Engineer: The target is an alpha/beta fold hydrolase from Atopococcus tabaci: MQARALSIWSNDTFLYARIYGKGRPLLLLHGNGETHQILDAQIRYFSSFRQVIAMDTRGHGKTGAGSGTLTFHRIANDIIRLLDYLNIESIQIIGFSDGGNLALYTAKHYPYRVNEMVIVGANFSPDGMLPKVLKETVWEYRMQRVMGTLIPAIRKKAAVTNLMLDELALRREDLPTIQQPVLVVAGSQDMILESHTHELAKLLPNGRANIVPGASHFLMMENPEEFNRLASDFLN

The starting binder is a nanobody, numbered sequentially along its chain: QVQLQESGGGLVQAGGSLRLSCAASGNTYAINRMGWYRQAPGKEREFVAGIYYVLPDYADSVKGRFTISRDNAKNTVYLQMNSLKPEDTAVYYCAARKYFALFDYWGQGTQVTVSS

Structure prediction before any mutation:
Amino acid sequence: MQARALSIWSNDTFLYARIYGKGRPLLLLHGNGETHQILDAQIRYFSSFRQVIAMDTRGHGKTGAGSGTLTFHRIANDIIRLLDYLNIESIQIIGFSDGGNLALYTAKHYPYRVNEMVIVGANFSPDGMLPKVLKETVWEYRMQRVMGTLIPAIRKKAAVTNLMLDELALRREDLPTIQQPVLVVAGSQDMILESHTHELAKLLPNGRANIVPGASHFLMMENPEEFNRLASDFLN
Amino acid sequence: QVQLQESGGGLVQAGGSLRLSCAASGNTYAINRMGWYRQAPGKEREFVAGIYYVLPDYADSVKGRFTISRDNAKNTVYLQMNSLKPEDTAVYYCAARKYFALFDYWGQGTQVTVSS
């Protein structure tokens, strides 16, 4: 099986993506501060019977941030440009963490372009994180903002971190408008509050929660066989 | 917020083996990287081996001789060091990073001495 690397112009940056296998398209979205590479287990599994598209989202990996503010809206538009380039009218998505939040955002704003979604460790509000984790994230962001006034690389890191905070662009009222089937997956030992995962699934008209016993936020990487079967069964 | 405790260092003859352990405790929820660095006297600290999620990576000088592994249930990383050479003599430091963080957490280090 051959991988194909793409570099596609999107306004002010080149979008980097890799395509694996053949069949019905499937988009994989990584989390905050990551690249497509952390989803290798999903790529290997699904590319045996699907066309898997794994992108580095704006400001991550080989995709530069461009010149403007890093927002979910810009990343969603990048996704649409990638789908347009590939002549894909609509696609199923597996999104990890920030990538799950982004999947919901994209489905909200481009409902005809997104089919079923599996989202893992996702949240619609920073308050969905365990208080200790939220406090650490805010403190890290503040430190990055201060250091970023002098160090451009840290300024870029701060922009990425802020996608989990001020630039987390979902609102509670958005969720009831997302009609696509969504499987909301999280670990029982996740950094996302279990009550938040259940609330997220409940707010989605066709949402279902699945809490994996004993699993952490990183269940897709740590227990990929169990997750891949769960996702495959849901996505058919 | 995260404490790292190394163990397993010591004195070994060239060609021998040693296994280092590093246990993470505290607020470990977001740790996505753990690994080992080393510092020989008069030299800068250098990368030895790391695990990013489940993906191992190695410095060229230790490939084929060292193996890194992680027990996620115990938040513990191990470094199996085989075919040890005198140039492997150093203080070995455990490091961990949370996926949103700018800086690593560091252990206090454990001495490894390889005699001729």

Where does it sit?

Analyst: On a mostly helical surface. CDR1 lies near the target's K132 and M191, CDR2 against E34, I38 and M221, and CDR3 along the helix carrying E136, E140 and M143. All structures and outcomes here are computed, with no experiment behind them.

Engineer: What does the swap F103L in CDR3 do?

Analyst: The prediction is essentially unchanged, so the starting design remains the running best. F103 rests on the target's M143 and M147, while leucine makes no lasting contact. That packing seems to contribute little.

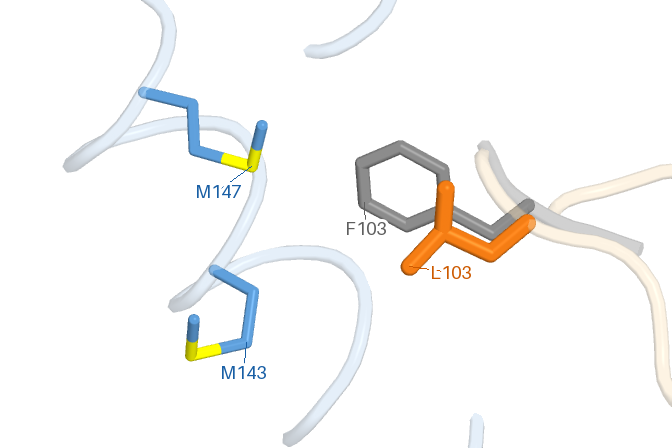
F103L beside the target's M143 and M147, with the old side chain gray, the new one orange and target residues blue. Throughout, dashed lines are the polar contacts of just the one model drawn; only those that persist from model to model count as bonds in the text.

Engineer: And N27Y in CDR1 with Y53F in CDR2?

Analyst: The pair comes out behind in the prediction. Y27 still touches the target's K132 but gives up the hydrogen bond to E136. F53 stays against the target's I38, F218 and M221, but has no hydroxyl to bond with E34. Either loss could matter.

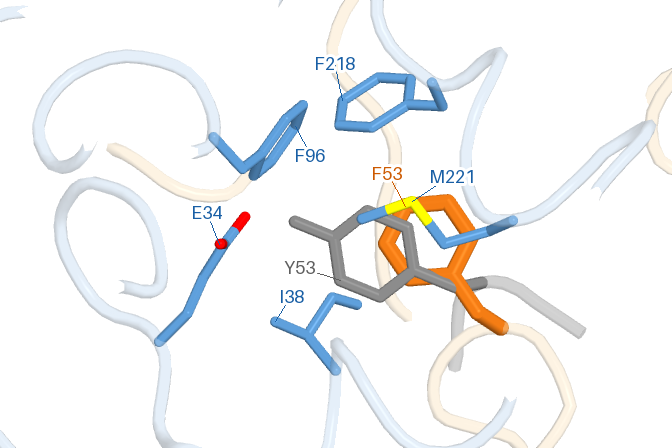
Y53F among the target's E34, I38, F218 and M221.

Engineer: What about Y53R?

Analyst: Predicted affinity decreases sharply, and the binder cannot be placed reliably. Arginine could complement the target's E34, but is probably a poor substitute for a ring against I38, F218 and M221.

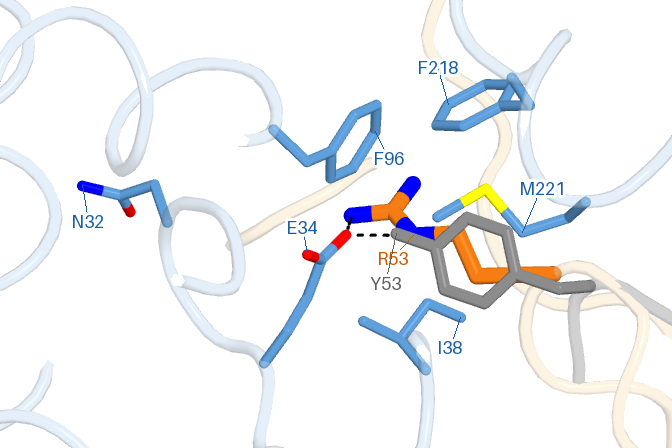
Y53R with the target's E34, I38, F218 and M221.

Engineer: How do F100N and L102R fare together in CDR3?

Analyst: The modelled interaction gets much weaker, with no trustworthy pose. F100 lay against the target's E136, T137, E140 and M164, and L102 against M143 and I154. Making both polar plausibly removes too much hydrophobic packing.

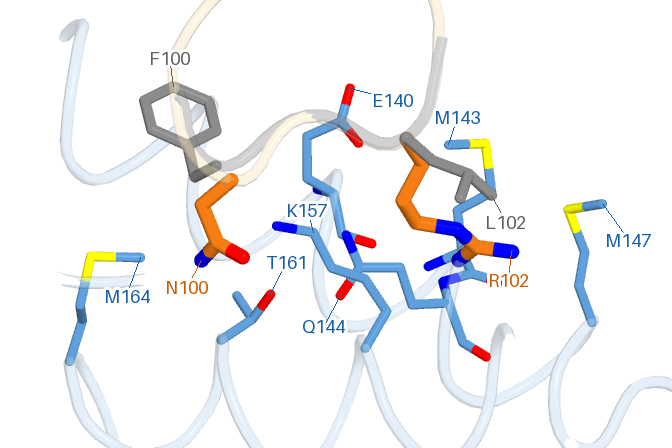
F100N and L102R laid onto the earlier design's pose, near the target's E140, M143 and M164.

Engineer: Suppose Y53R comes with N32D in CDR1.

Analyst: That falls behind the running best in the prediction, though less than Y53R alone. D32 touches the target's F218, as the asparagine did. R53 forms a salt bridge with the target's E34 but no longer reaches M221. The aspartate may help accommodate the arginine, without making up for the lost ring.

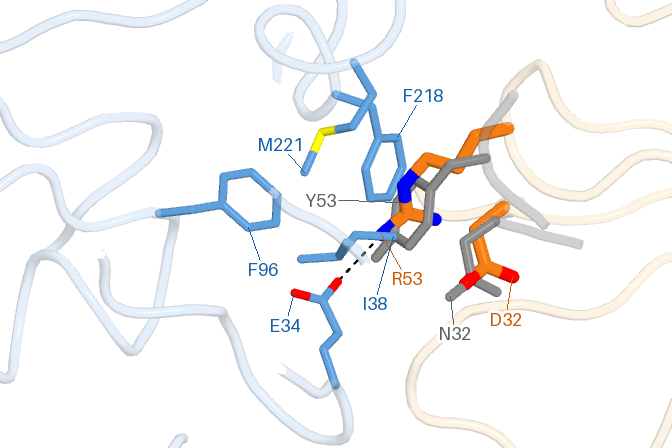
Y53R and N32D near the target's E34, I38 and F218.

Engineer: Back in CDR3, what of A101N with F103I?

Analyst: Predicted affinity drops steeply, and the pose becomes uncertain. A101 only grazed the target's E140, Q144 and K157, while F103 covered M143 and M147. Those contacts don't explain so large a fall.

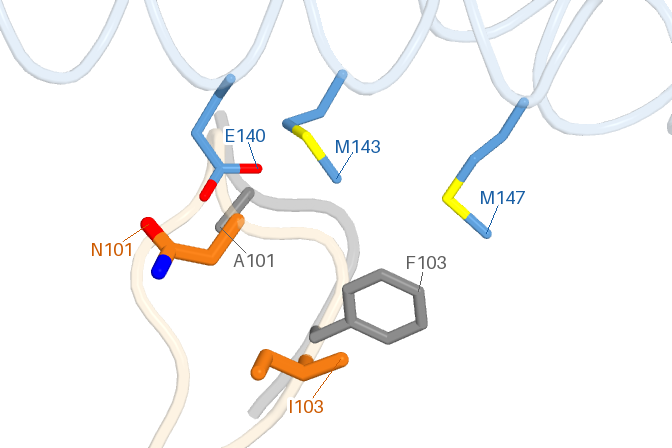
A101N and F103I near the target's E140, M143 and M147.

Engineer: And F100Y?

Analyst: The modelled interaction gets stronger, making this the running best. The ring keeps its packing and the backbone keeps its hydrogen bond to the target's Q144, while a new hydrogen bond reaches E136. The likely benefit is a hydroxyl added without sacrificing the ring. The binder's Y29 also gains contact with the target's Q189 and D190.

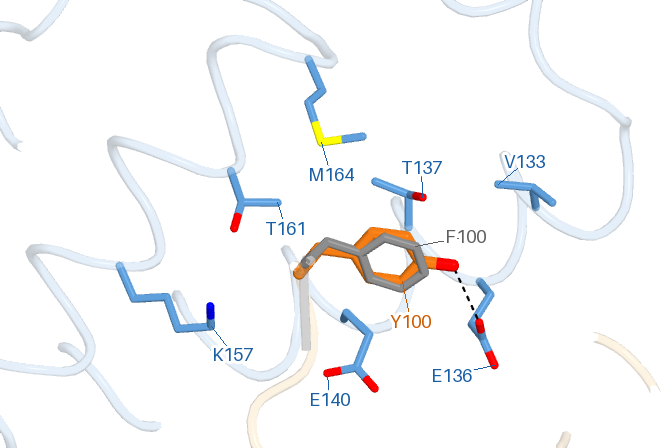
F100Y against the target's E136, T137, E140 and M164.

Engineer: With Y100 in place, what does K98Q in CDR3 do?

Analyst: Predicted affinity decreases. Lysine's salt bridge with the target's E136 becomes a neutral hydrogen bond, which suggests the positive charge matters beside this acidic helix.

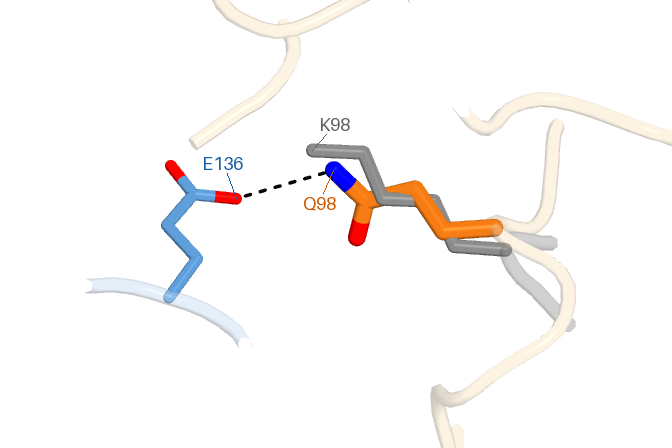
K98Q next to the target's E136.

Engineer: What happens with A101R?

Analyst: The prediction stays about level, so alanine stays. Arginine turns a glancing contact with the target's E140 into a salt bridge, but the binder's Q1 loses its backbone hydrogen bond to the target's E136. Gains and losses may cancel.

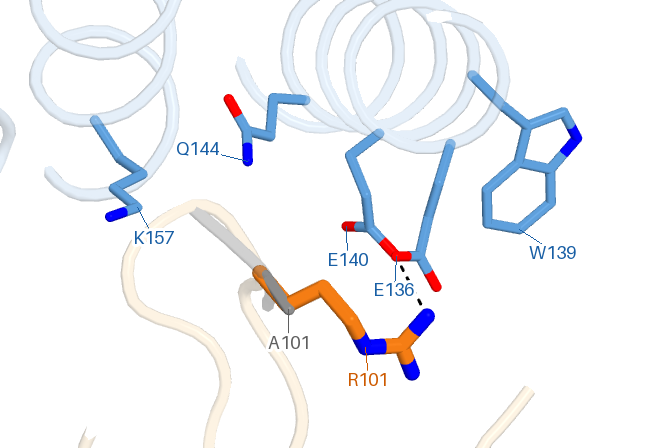
A101R near the target's E140, Q144 and K157.

Engineer: How about Y53W with Y99F in CDR3?

Analyst: There is no real predicted change, and neither swap is kept. W53 retains packing on the target's I38, F218 and M221 but loses the hydrogen bond to E34. F99 preserves the tyrosine's contacts with the target's N32, M164, M191 and F218, and its backbone bond to K157. The rings may matter more here than their hydroxyls.

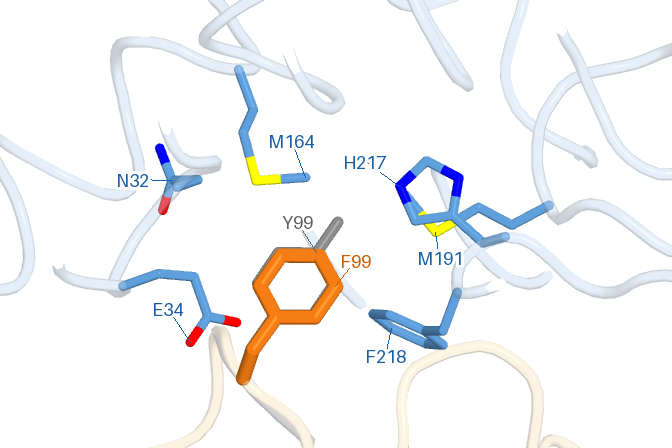
Y99F among the target's N32, M164, M191 and F218.

Engineer: And N27Y on its own?

Analyst: It comes out behind in the prediction. Tyrosine adds the target's V133 to its contact with K132, but the binder's Y29 loses K132 and its Q1 loses the bond to E136. The larger ring may displace its neighbours.

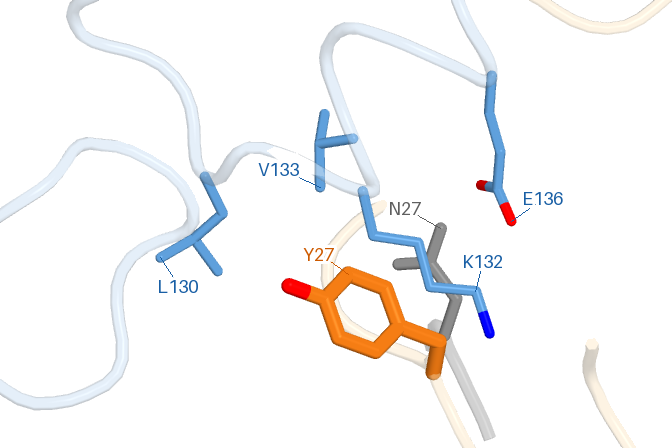
N27Y near the target's K132, V133 and E136.

Engineer: What does this round make of K98M with L102Y?

Analyst: The modelled interaction gets far weaker, and no dependable pose emerges. Methionine cannot form the salt bridge with the target's E136, and tyrosine may be too bulky where leucine fitted against M143, Q144 and I154. Their effects can't be separated.

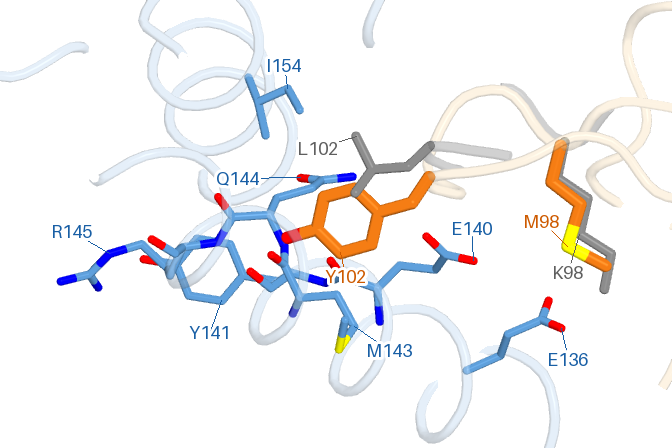
L102Y and K98M laid onto the earlier design's pose, near the target's E136, M143, Q144 and I154.

Engineer: And A30G in CDR1 with Y99F?

Analyst: Predicted affinity increases, and both swaps join the running best. A30 brushed the target's M191 and F218, whereas glycine brushes only F218. F99 keeps the tyrosine's contacts, and the binder's Y100 now reaches the target's V133. Glycine might let the loop settle, but the contacts give no clear explanation, and neither swap appears alone.

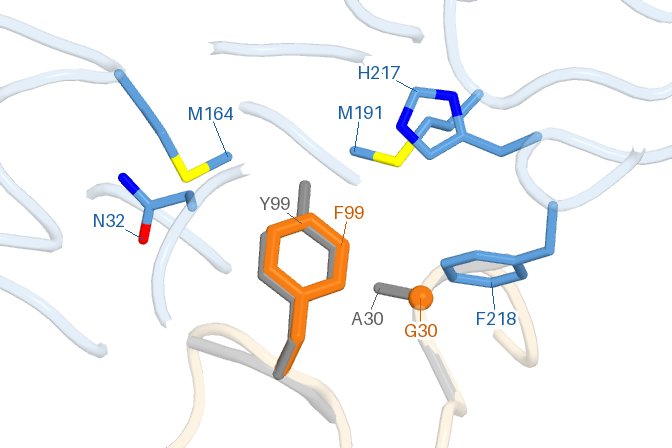
Y99F and A30G near the target's M164, M191 and F218.

Engineer: What about N27D?

Analyst: This comes out far behind in the prediction. In the running best, N27 hydrogen bonds to the target's E136. Aspartate gains a salt bridge with the target's K132 but puts a negative charge next to E136, and that repulsion probably dominates.

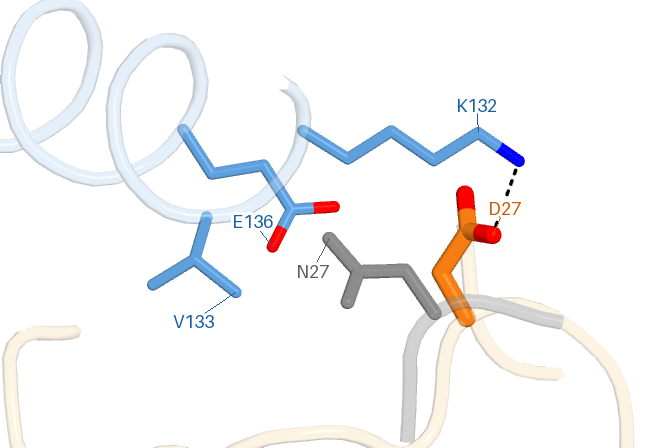
N27D near the target's K132 and E136.

Engineer: And Y52K with L55K in CDR2?

Analyst: The modelled interaction gets stronger, and both are carried forward. K52 trades tyrosine's packing on the target's I38 for a salt bridge with E34. K55 pairs with the target's D40, where leucine had no stable contact, and the binder's N32 gains a hydrogen bond to E34. Matching this acidic patch probably helps, though neither lysine can be credited alone.

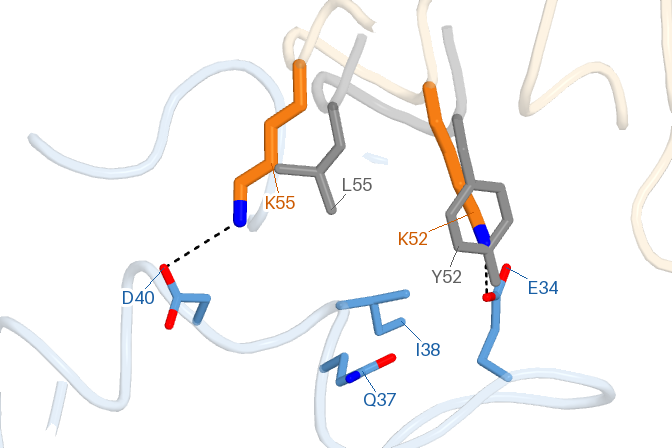
Y52K and L55K beside the target's E34, I38 and D40.

Engineer: Which design is best overall?

Analyst: That one, carrying A30G, Y52K, L55K, Y99F and F100Y. It comes out far ahead of the start in the prediction, with a confidently modelled interface: QVQLQESGGGLVQAGGSLRLSCAASGNTYGINRMGWYRQAPGKEREFVAGIKYVKPDYADSVKGRFTISRDNAKNTVYLQMNSLKPEDTAVYYCAARKFYALFDYWGQGTQVTVSS

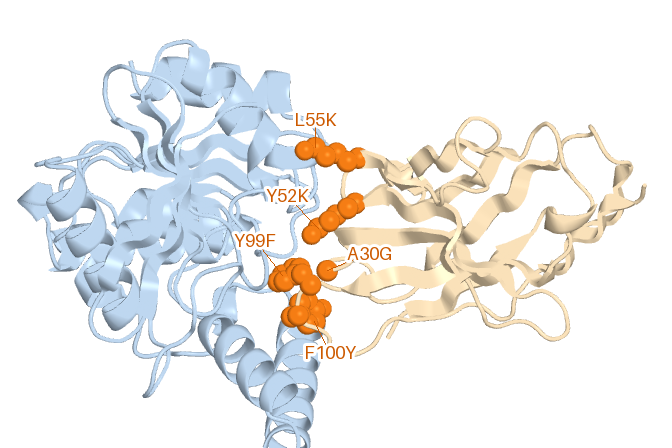
The final complex, with the target pale blue, the binder pale orange and the side chains that differ from the start as orange spheres.

Engineer: So what does this target want from a binder?

Analyst: The predictions favor hydrophobic packing flanked by partners for its acidic residues. They favor aromatic rings at binder positions 53 and 99, which meet the target's I38, M164, M191, F218 and M221, and tyrosine at 100, which both packs and bonds to the target's E136. That glutamate also suits lysine at binder position 98 and a small, neutral asparagine at 27. Lysines at 52 and 55 together match the target's E34 and D40. The best design also has glycine at 30 and keeps leucine at 102, though neither position was varied alone.

The predictions argue against an acid or a bulky ring at 27, removing the charge at 98, arginine at 53, and making 100 and 102 polar together. A new salt bridge is not enough in itself: those from binder positions 27, 53 and 101 bring no predicted gain.